# A nanobody against a NusG-like domain

The starting design was a 123-residue nanobody set against a NusG-like N-terminal domain-containing protein from Bacteroidaceae. All structures and binding effects here were computed rather than measured, and may be mistaken.

Target sequence: MRKAMEICGQIHSVSPVGNVTDESEACPKHWFVALVQMNCEKTANKKLQLLNFETFLPIQIEMHQWSDRRKKVERVVIPMMIFVKLTTKELEKVRNLSFIYRFLTAPGEHKPAIIPDEQIEQFKFMLGNADSEITMEPLTIRKGDKVRVRRGSLRGLVGYASVDSDGNSKIMIVIDCLGCASVSISAKDLEHVK

Starting binder sequence: EVQLVESGGRLVRTGGSLRLSCAASGFTFSRYPMGWFRQAPGKEREVVAAITSWLNLTWHADFVKGRFTISRDNAKNTVYLQMNSLKPEDTAVYYCAAFNLDLGDDDNRPKYWGQGTQVTVSS

Modelled complex:
Amino acid sequence: MRKAMEICGQIHSVSPVGNVTDESEACPKHWFVALVQMNCEKTANKKLQLLNFETFLPIQIEMHQWSDRRKKVERVVIPMMIFVKLTTKELEKVRNLSFIYRFLTAPGEHKPAIIPDEQIEQFKFMLGNADSEITMEPLTIRKGDKVRVRRGSLRGLVGYASVDSDGNSKIMIVIDCLGCASVSISAKDLEHVK
Amino acid sequence: EVQLVESGGRLVRTGGSLRLSCAASGFTFSRYPMGWFRQAPGKEREVVAAITSWLNLTWHADFVKGRFTISRDNAKNTVYLQMNSLKPEDTAVYYCAAFNLDLGDDDNRPKYWGQGTQVTVSS
Repeated sequence: MRKAMEICGQIHSVSPVGNVTDESEACPKHWFVALVQMNCEKTANKKLQLLNFETFLPIQIEMHQWSDRRKKVERVVIPMMIFVKLTTKELEKVRNLSFIYRFLTAPGEHKPAIIPDEQIEQFKFMLGNADSEITMEPLTIRKGDKVRVRRGSLRGLVGYASVDSDGNSKIMIVIDCLGCASVSISAKDLEHVK
Repeated sequence: EVQLVESGGRLVRTGGSLRLSCAASGFTFSRYPMGWFRQAPGKEREVVAAITSWLNLTWHADFVKGRFTISRDNAKNTVYLQMNSLKPEDTAVYYCAAFNLDLGDDDNRPKYWGQGTQVTVSS
């Protein structure tokens, strides 16, 4: 049975044996990755929010100086993608929306990828506090030691040390099935975690 | 100088196949999402397919889904469009584009464009 891990929208309760449990309150939501048309991410995100879905579209806000004016630029960190927190029933509803291309699947599987809540919170923290560009790296990237940021706007962030091809120090966090979100940081601002 | 140079456009029969290539130079190709657009005479330019710079995730317009496949080779700085089961309606100038990494409040246009390559599909 391909549906052995049934979620709220398909199977509500397991018959309790001597226990009284309200299974309707246990309908779990998970973070899924919706794929949308390139450069339509903001519009798609707004449509999902208008339908009362919880979403996360990773955007960095940058102020660019153009000649005689400053321009606010909102950069979508992961093109084509919106994180959406859904039950299984809601997933099937969202899958059928005309502006949703498909859901990202787990590697080697046909089921939708699920991103752990803690990784989403870590990513939101990085986005809210980063002073430099966040980029995505492949999951296969070689990761250095586990580190914590000891000072600055990212203080408290735990991730993996890395060095880019130019020798610049970075910290990375893992986002399952997608890659690693990385940002430049001085090696002096990092401390090893035991 | 940034350049996107398309090649491979030609005359083909209905039902035929064609592979377009786009060689990129003058920018860090591996950092940019890439795409193919087309413009038929008297029509507006429309997006055909797009591919991300990492994971090689792809998007294809409904009118080409199942027939066209975008791909890229970062080692060669090249993006491809494999076009199968061609129809006369596919006749257009095909353009390679690099999508803008910086999306302002009012602008979602590609940052760089190629010169285009003509594809003509005969009955």

Numbering is sequential along each chain and follows no antibody scheme. Binder P33, A50 and F99 gathered around target M38. In CDR2, binder W54, L55, L57 and W59 covered a largely nonpolar surface that included target M80, M81 and L178, while CDR3 lay along the strand carrying target V73 to V76. Salt bridges joined binder R31 to target E133 and binder D106 to target K71.

## CDR1 and CDR2 on the methionine-rich surface

Trial 1 introduced P33F, which was predicted to reduce binding greatly relative to the starting design. The binder's compact proline had rested on target M38 and P79. The variant could not be placed reliably, so its contacts were unknown, but a phenyl ring may have been too large for the site, or the loop may have needed proline's rigidity.

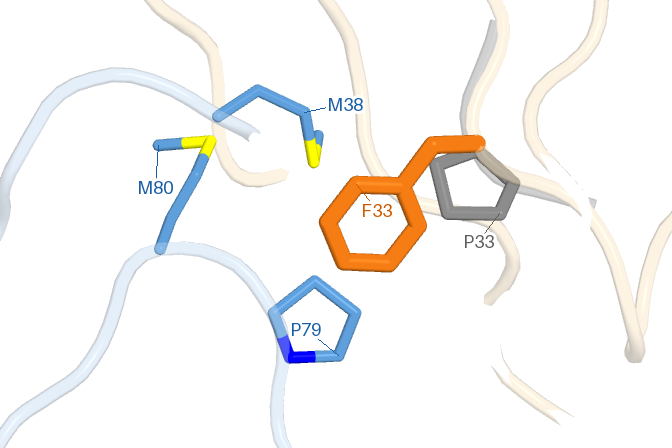
P33F, laid onto the earlier design's pose, with the old side chain gray, the new one orange, and target M38, P79 and M80 blue. Here and below, any dashes link polar atoms that lie close in one sampled model; the text goes by what most predictions agree on, which may be fewer bonds.

For W54I/L57R, in trial 2, predicted affinity was far lower than that of the starting design, which remained the best so far. Binder W54 had covered target I78, M136 and L178, and binder L57 had met target M81 and L104. No dependable pose emerged. Losing a broad ring and bringing a charge onto nonpolar surface could each have been costly.

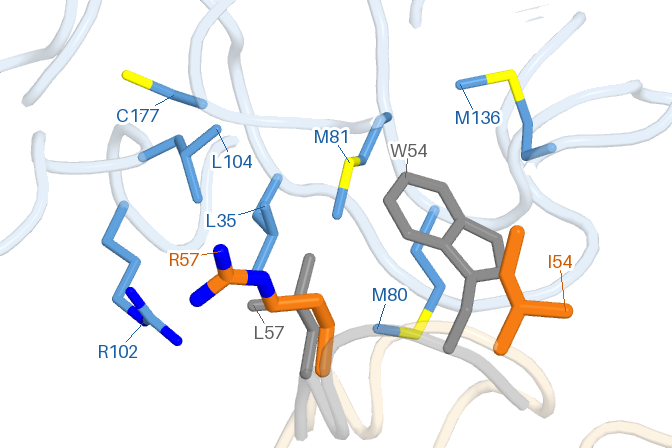
W54I/L57R, with target residues including M80, M81, L104 and M136.

## CDR3 along the target's strands

Following N100S/D102R in trial 3, computed affinity rose far above that of the starting design. Binder N100 had lacked a steady partner, whereas S100 made a backbone hydrogen bond to target N39. Binder D102 had held its negative charge close to target E62; arginine removed that pairing, hydrogen-bonded to target H64 and stayed against V73. Either change could have helped, and both were carried forward.

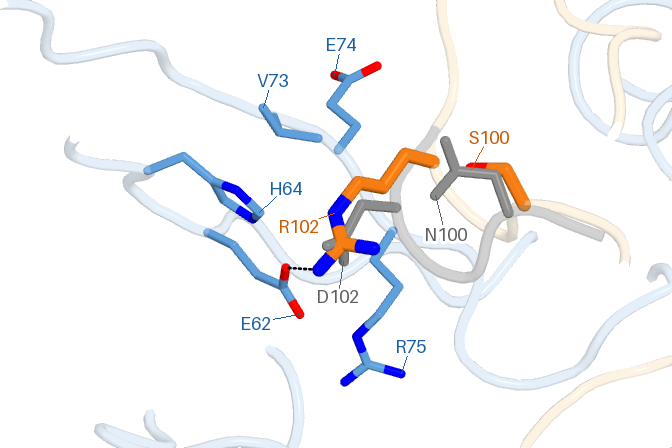
N100S/D102R, with target E62, H64, V73, E74 and R75.

In trial 4, the modelled effect of L101F/R102S on affinity was detrimental compared with the best design so far. Binder L101 had shared a backbone hydrogen bond with target V76 and leaned on P79, but phenylalanine only grazed the strand. Binder S102 still met target V73 but lost the bond to H64. With contacts thinned at both positions, neither substitution could be singled out.

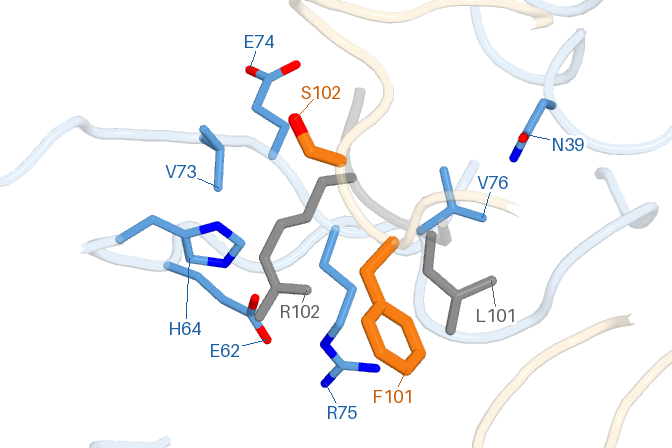
L101F/R102S, with target residues including H64, V73 and V76.

## The surface around target M38 and M80

With W59I included, the binder of trial 5 was expected to fall far short of the best design so far. Binder W59 had spanned target Q37, M80 and Y101. Isoleucine kept the latter two and exchanged Q37 for L35. Among other shifts, binder R31 approached the like-charged target R75, and binder L101 left target P79. A small branched side chain probably could not replace the flat face of an indole.

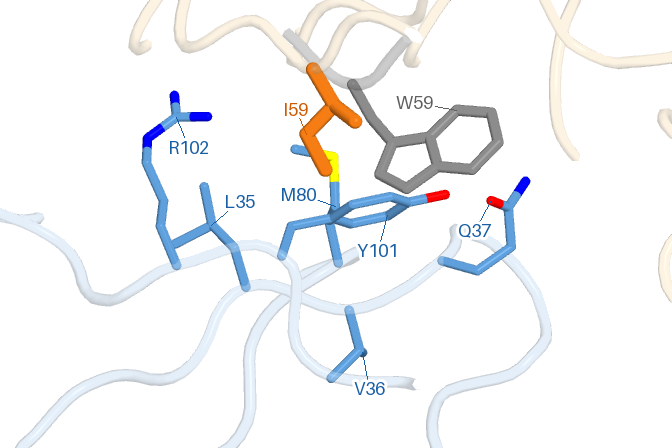
W59I, with target residues including L35, Q37, M80 and Y101.

What P33F/W59L did in trial 6 was to reduce predicted binding sharply against the best design so far. It replaced the binder's proline beside target M38 and its tryptophan beside target M80, and left no trustworthy pose. The result agreed with the earlier single substitutions at both sites, though it did not test leucine separately.

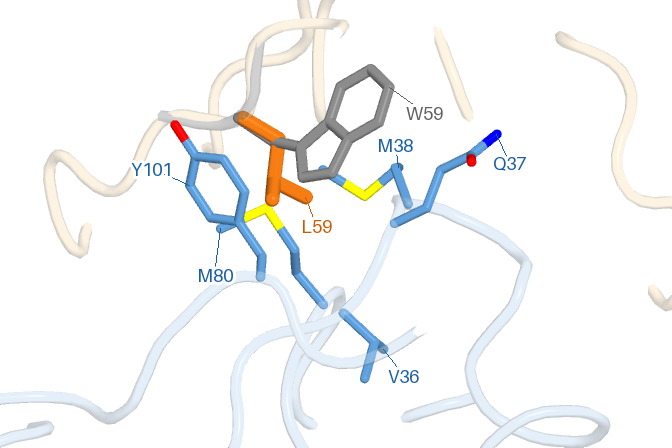
W59L, laid onto the earlier design's pose, with target V36, Q37, M38, M80 and Y101.

Variant L55W/S100Y, in trial 7, had much lower computed affinity than the best design so far. Binder L55 had touched target L178, and binder S100 had bonded to target N39. The variant's placement was uncertain, and either large ring might have crowded a site suited to a smaller residue.

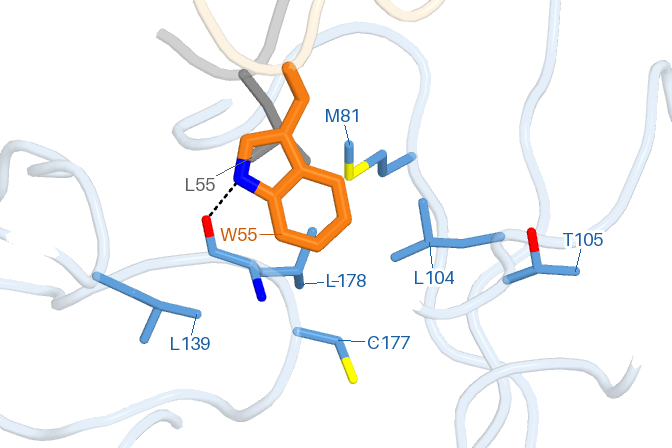
L55W, with target residues including M81, L104 and L178.

After F99M in trial 8, predicted affinity decreased relative to the best design so far. The binder's methionine lay against target M38 just as phenylalanine had, so the contacts alone did not explain the loss. A rigid ring may have suited M38 better, since aromatic faces pair well with methionine sulfur.

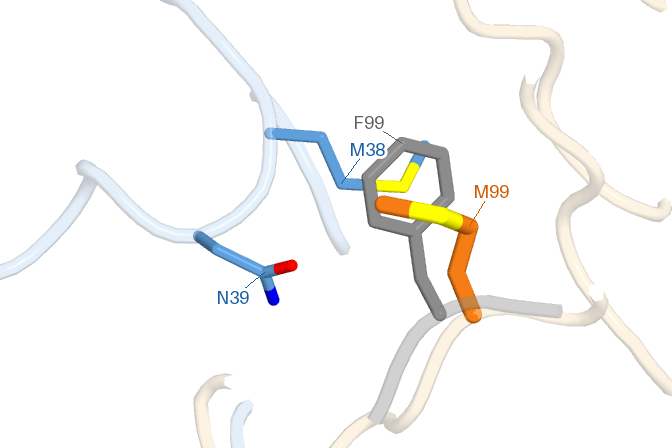
F99M, with target M38 and N39.

## The CDR1 edge and the CDR3 loop

The expected effect of R31M/S100G on affinity, in trial 9, was unfavorable against the best design so far. Binder M31 found no steady contact to replace the salt bridge with target E133, and binder G100 only brushed target N39. Binder W54 gained contacts with target E137, P138 and G179, but these apparently did not offset the lost polar interactions or glycine's extra flexibility.

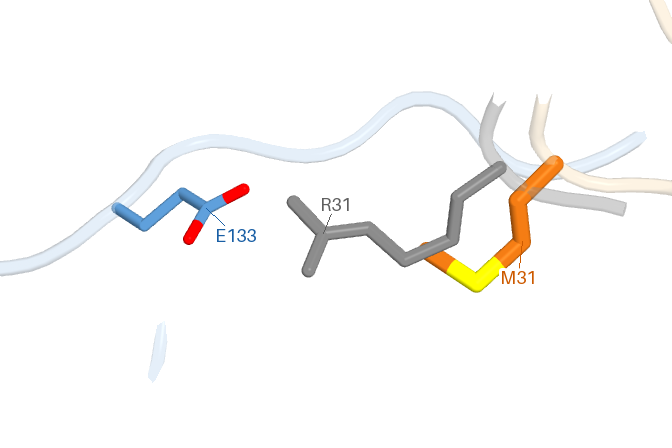
R31M, with target E133.

Carrying F99Y/L101I, the binder of trial 10 was predicted to track the best design so far closely, and the pair was not kept. Binder Y99 retained target M38 and also reached N39. Binder I101 rested on target R75, giving up leucine's contacts with target V76 and P79. The two effects may have been small, or may have cancelled.

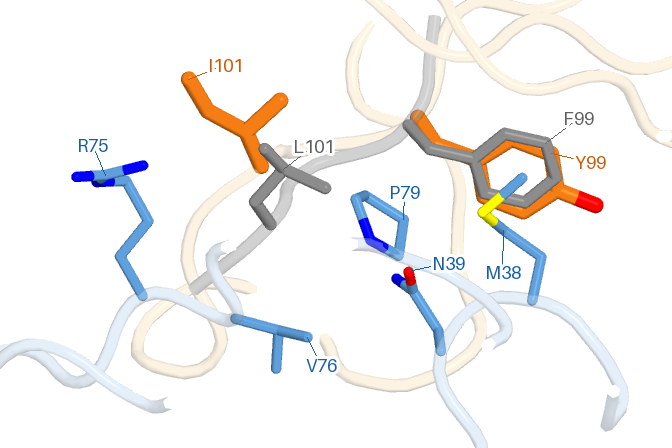
F99Y/L101I, with target M38, N39, R75, V76 and P79.

In trial 11, F99Y/R102Y improved predicted binding over the best design so far, and both substitutions were carried forward. Binder Y99 again met target M38 and N39. Binder Y102 traded arginine's hydrogen bond to target H64 for one to E62, and lay against target E62, H64, V73 and R75. Tyrosine offers both a ring and a hydroxyl, which plausibly suited this mixed surface. The gain came even though binder L101 lost its hold on target V76 and P79.

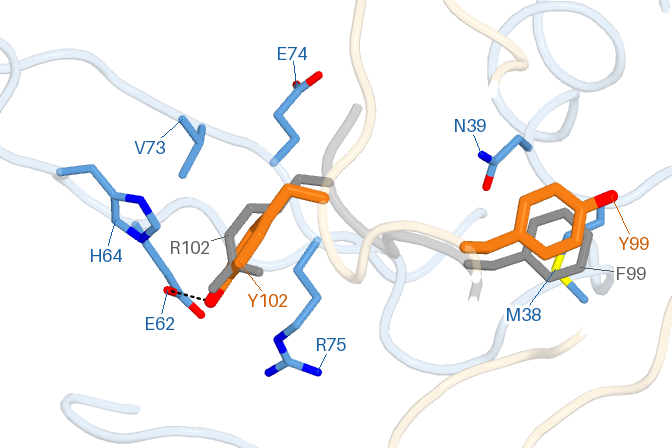
F99Y/R102Y, with target residues including M38, N39, E62, H64 and R75.

For T58M/L103Q, in trial 12, modelled affinity was similar to that of the best design so far, and neither substitution was retained. Binder position 58 only skimmed target M80 and Y101 with either side chain. Binder Q103 exchanged leucine's packing against target N39, K42 and V76 for a hydrogen bond to N39. The backbone bond to target E74 survived, and perhaps mattered more than the side chain.

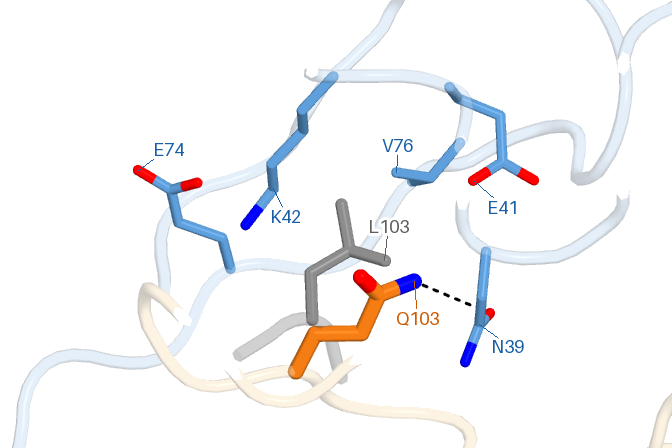
L103Q, with target N39, E41, K42, E74 and V76.

Following L101I alone in trial 13, computed affinity was maintained, and the best design so far stayed unchanged. Where leucine had only grazed the strand, isoleucine contacted target R75 and restored the backbone bond to V76. Binder R31 also drew near target R75, a possible offsetting repulsion. This variant differed from that of trial 10 only at binder position 102, yet matched a better design, which pointed to Y102 as the main source of the gain in trial 11.

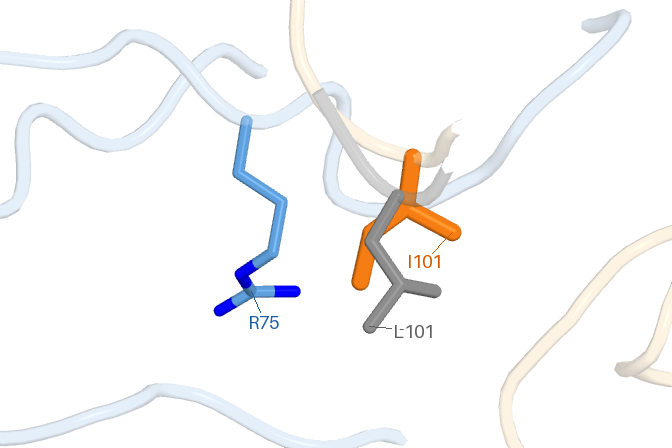
L101I, with target R75.

## The base and tip of CDR2

In trial 14, the predicted effect of I51Y on affinity was strongly detrimental relative to the best design so far. Both side chains scarcely reached target M38, and binder L55 and L101 even gained contacts, so the interface did not account for the loss. This position usually points into a nanobody's core, where tyrosine may have disturbed the support for CDR2.

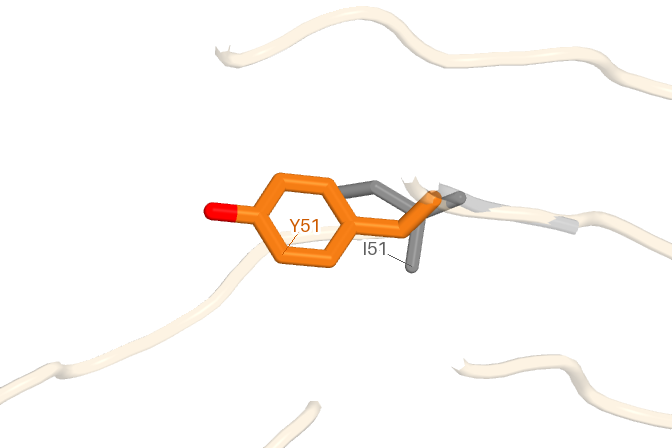
I51Y, with no target residue near enough to be drawn.

With W54F in place, the binder of trial 15 was expected to outbind the best design so far, and the substitution was kept. Tryptophan had touched target I78, M136 and L178; phenylalanine retained the latter two and met E137 in place of I78. The smaller ring may have settled more comfortably while preserving an aromatic face.

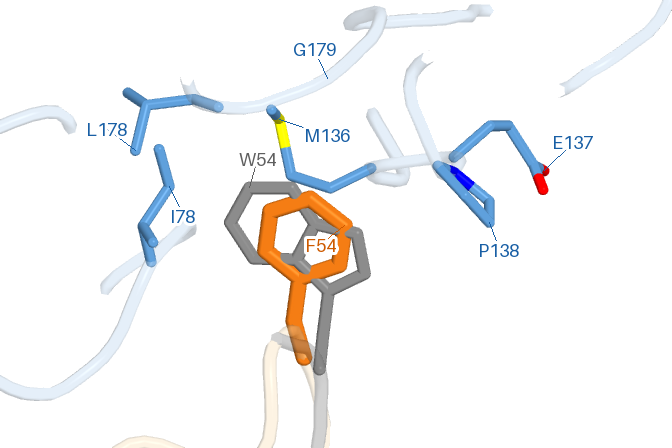
W54F, with target residues including I78, M136, E137 and L178.

## The whole interface

The best design overall came from trial 15 and carried W54F/F99Y/N100S/D102Y. It was predicted to bind far better than the starting design, with a confidently modelled interface.

Final binder sequence: EVQLVESGGRLVRTGGSLRLSCAASGFTFSRYPMGWFRQAPGKEREVVAAITSFLNLTWHADFVKGRFTISRDNAKNTVYLQMNSLKPEDTAVYYCAAYSLYLGDDDNRPKYWGQGTQVTVSS

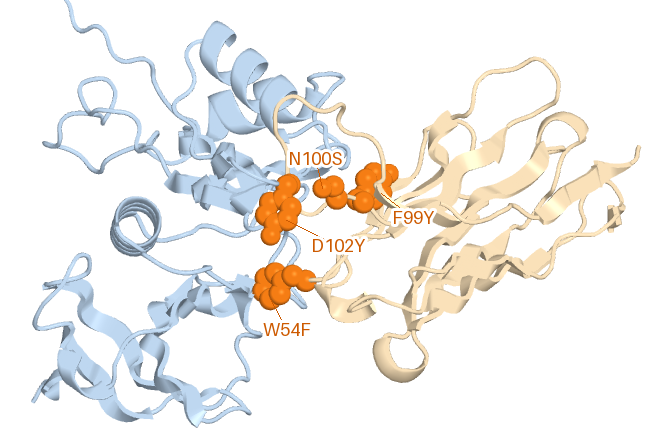
The final complex, with the target pale blue, the binder pale orange and the side chains that differ from the start as orange spheres.

The predictions favored close nonpolar cover of the target's methionine-rich surface: compact binder P33 and an aromatic residue at 99 against target M38, binder W59 across target Q37, M80 and Y101, and binder F54 against target M136 and L178, with leucines retained at binder 55 and 57. Beside target E62 and H64, they favored tyrosine at binder 102, where the start had placed an acid near another acid. The best design also kept binder R31 opposite target E133 and a small serine at binder 100, although neither was tested alone.

Binder 101 accepted leucine or isoleucine, and a variant with glutamine at 103 held level while preserving the backbone bond to target E74. The predictions argued against large rings at binder 33 or 51 and against removing the rings at 59 or 99. Less certainly, because these came in pairs, they also disfavored a charge at binder 57 and added bulk at 55 or 100.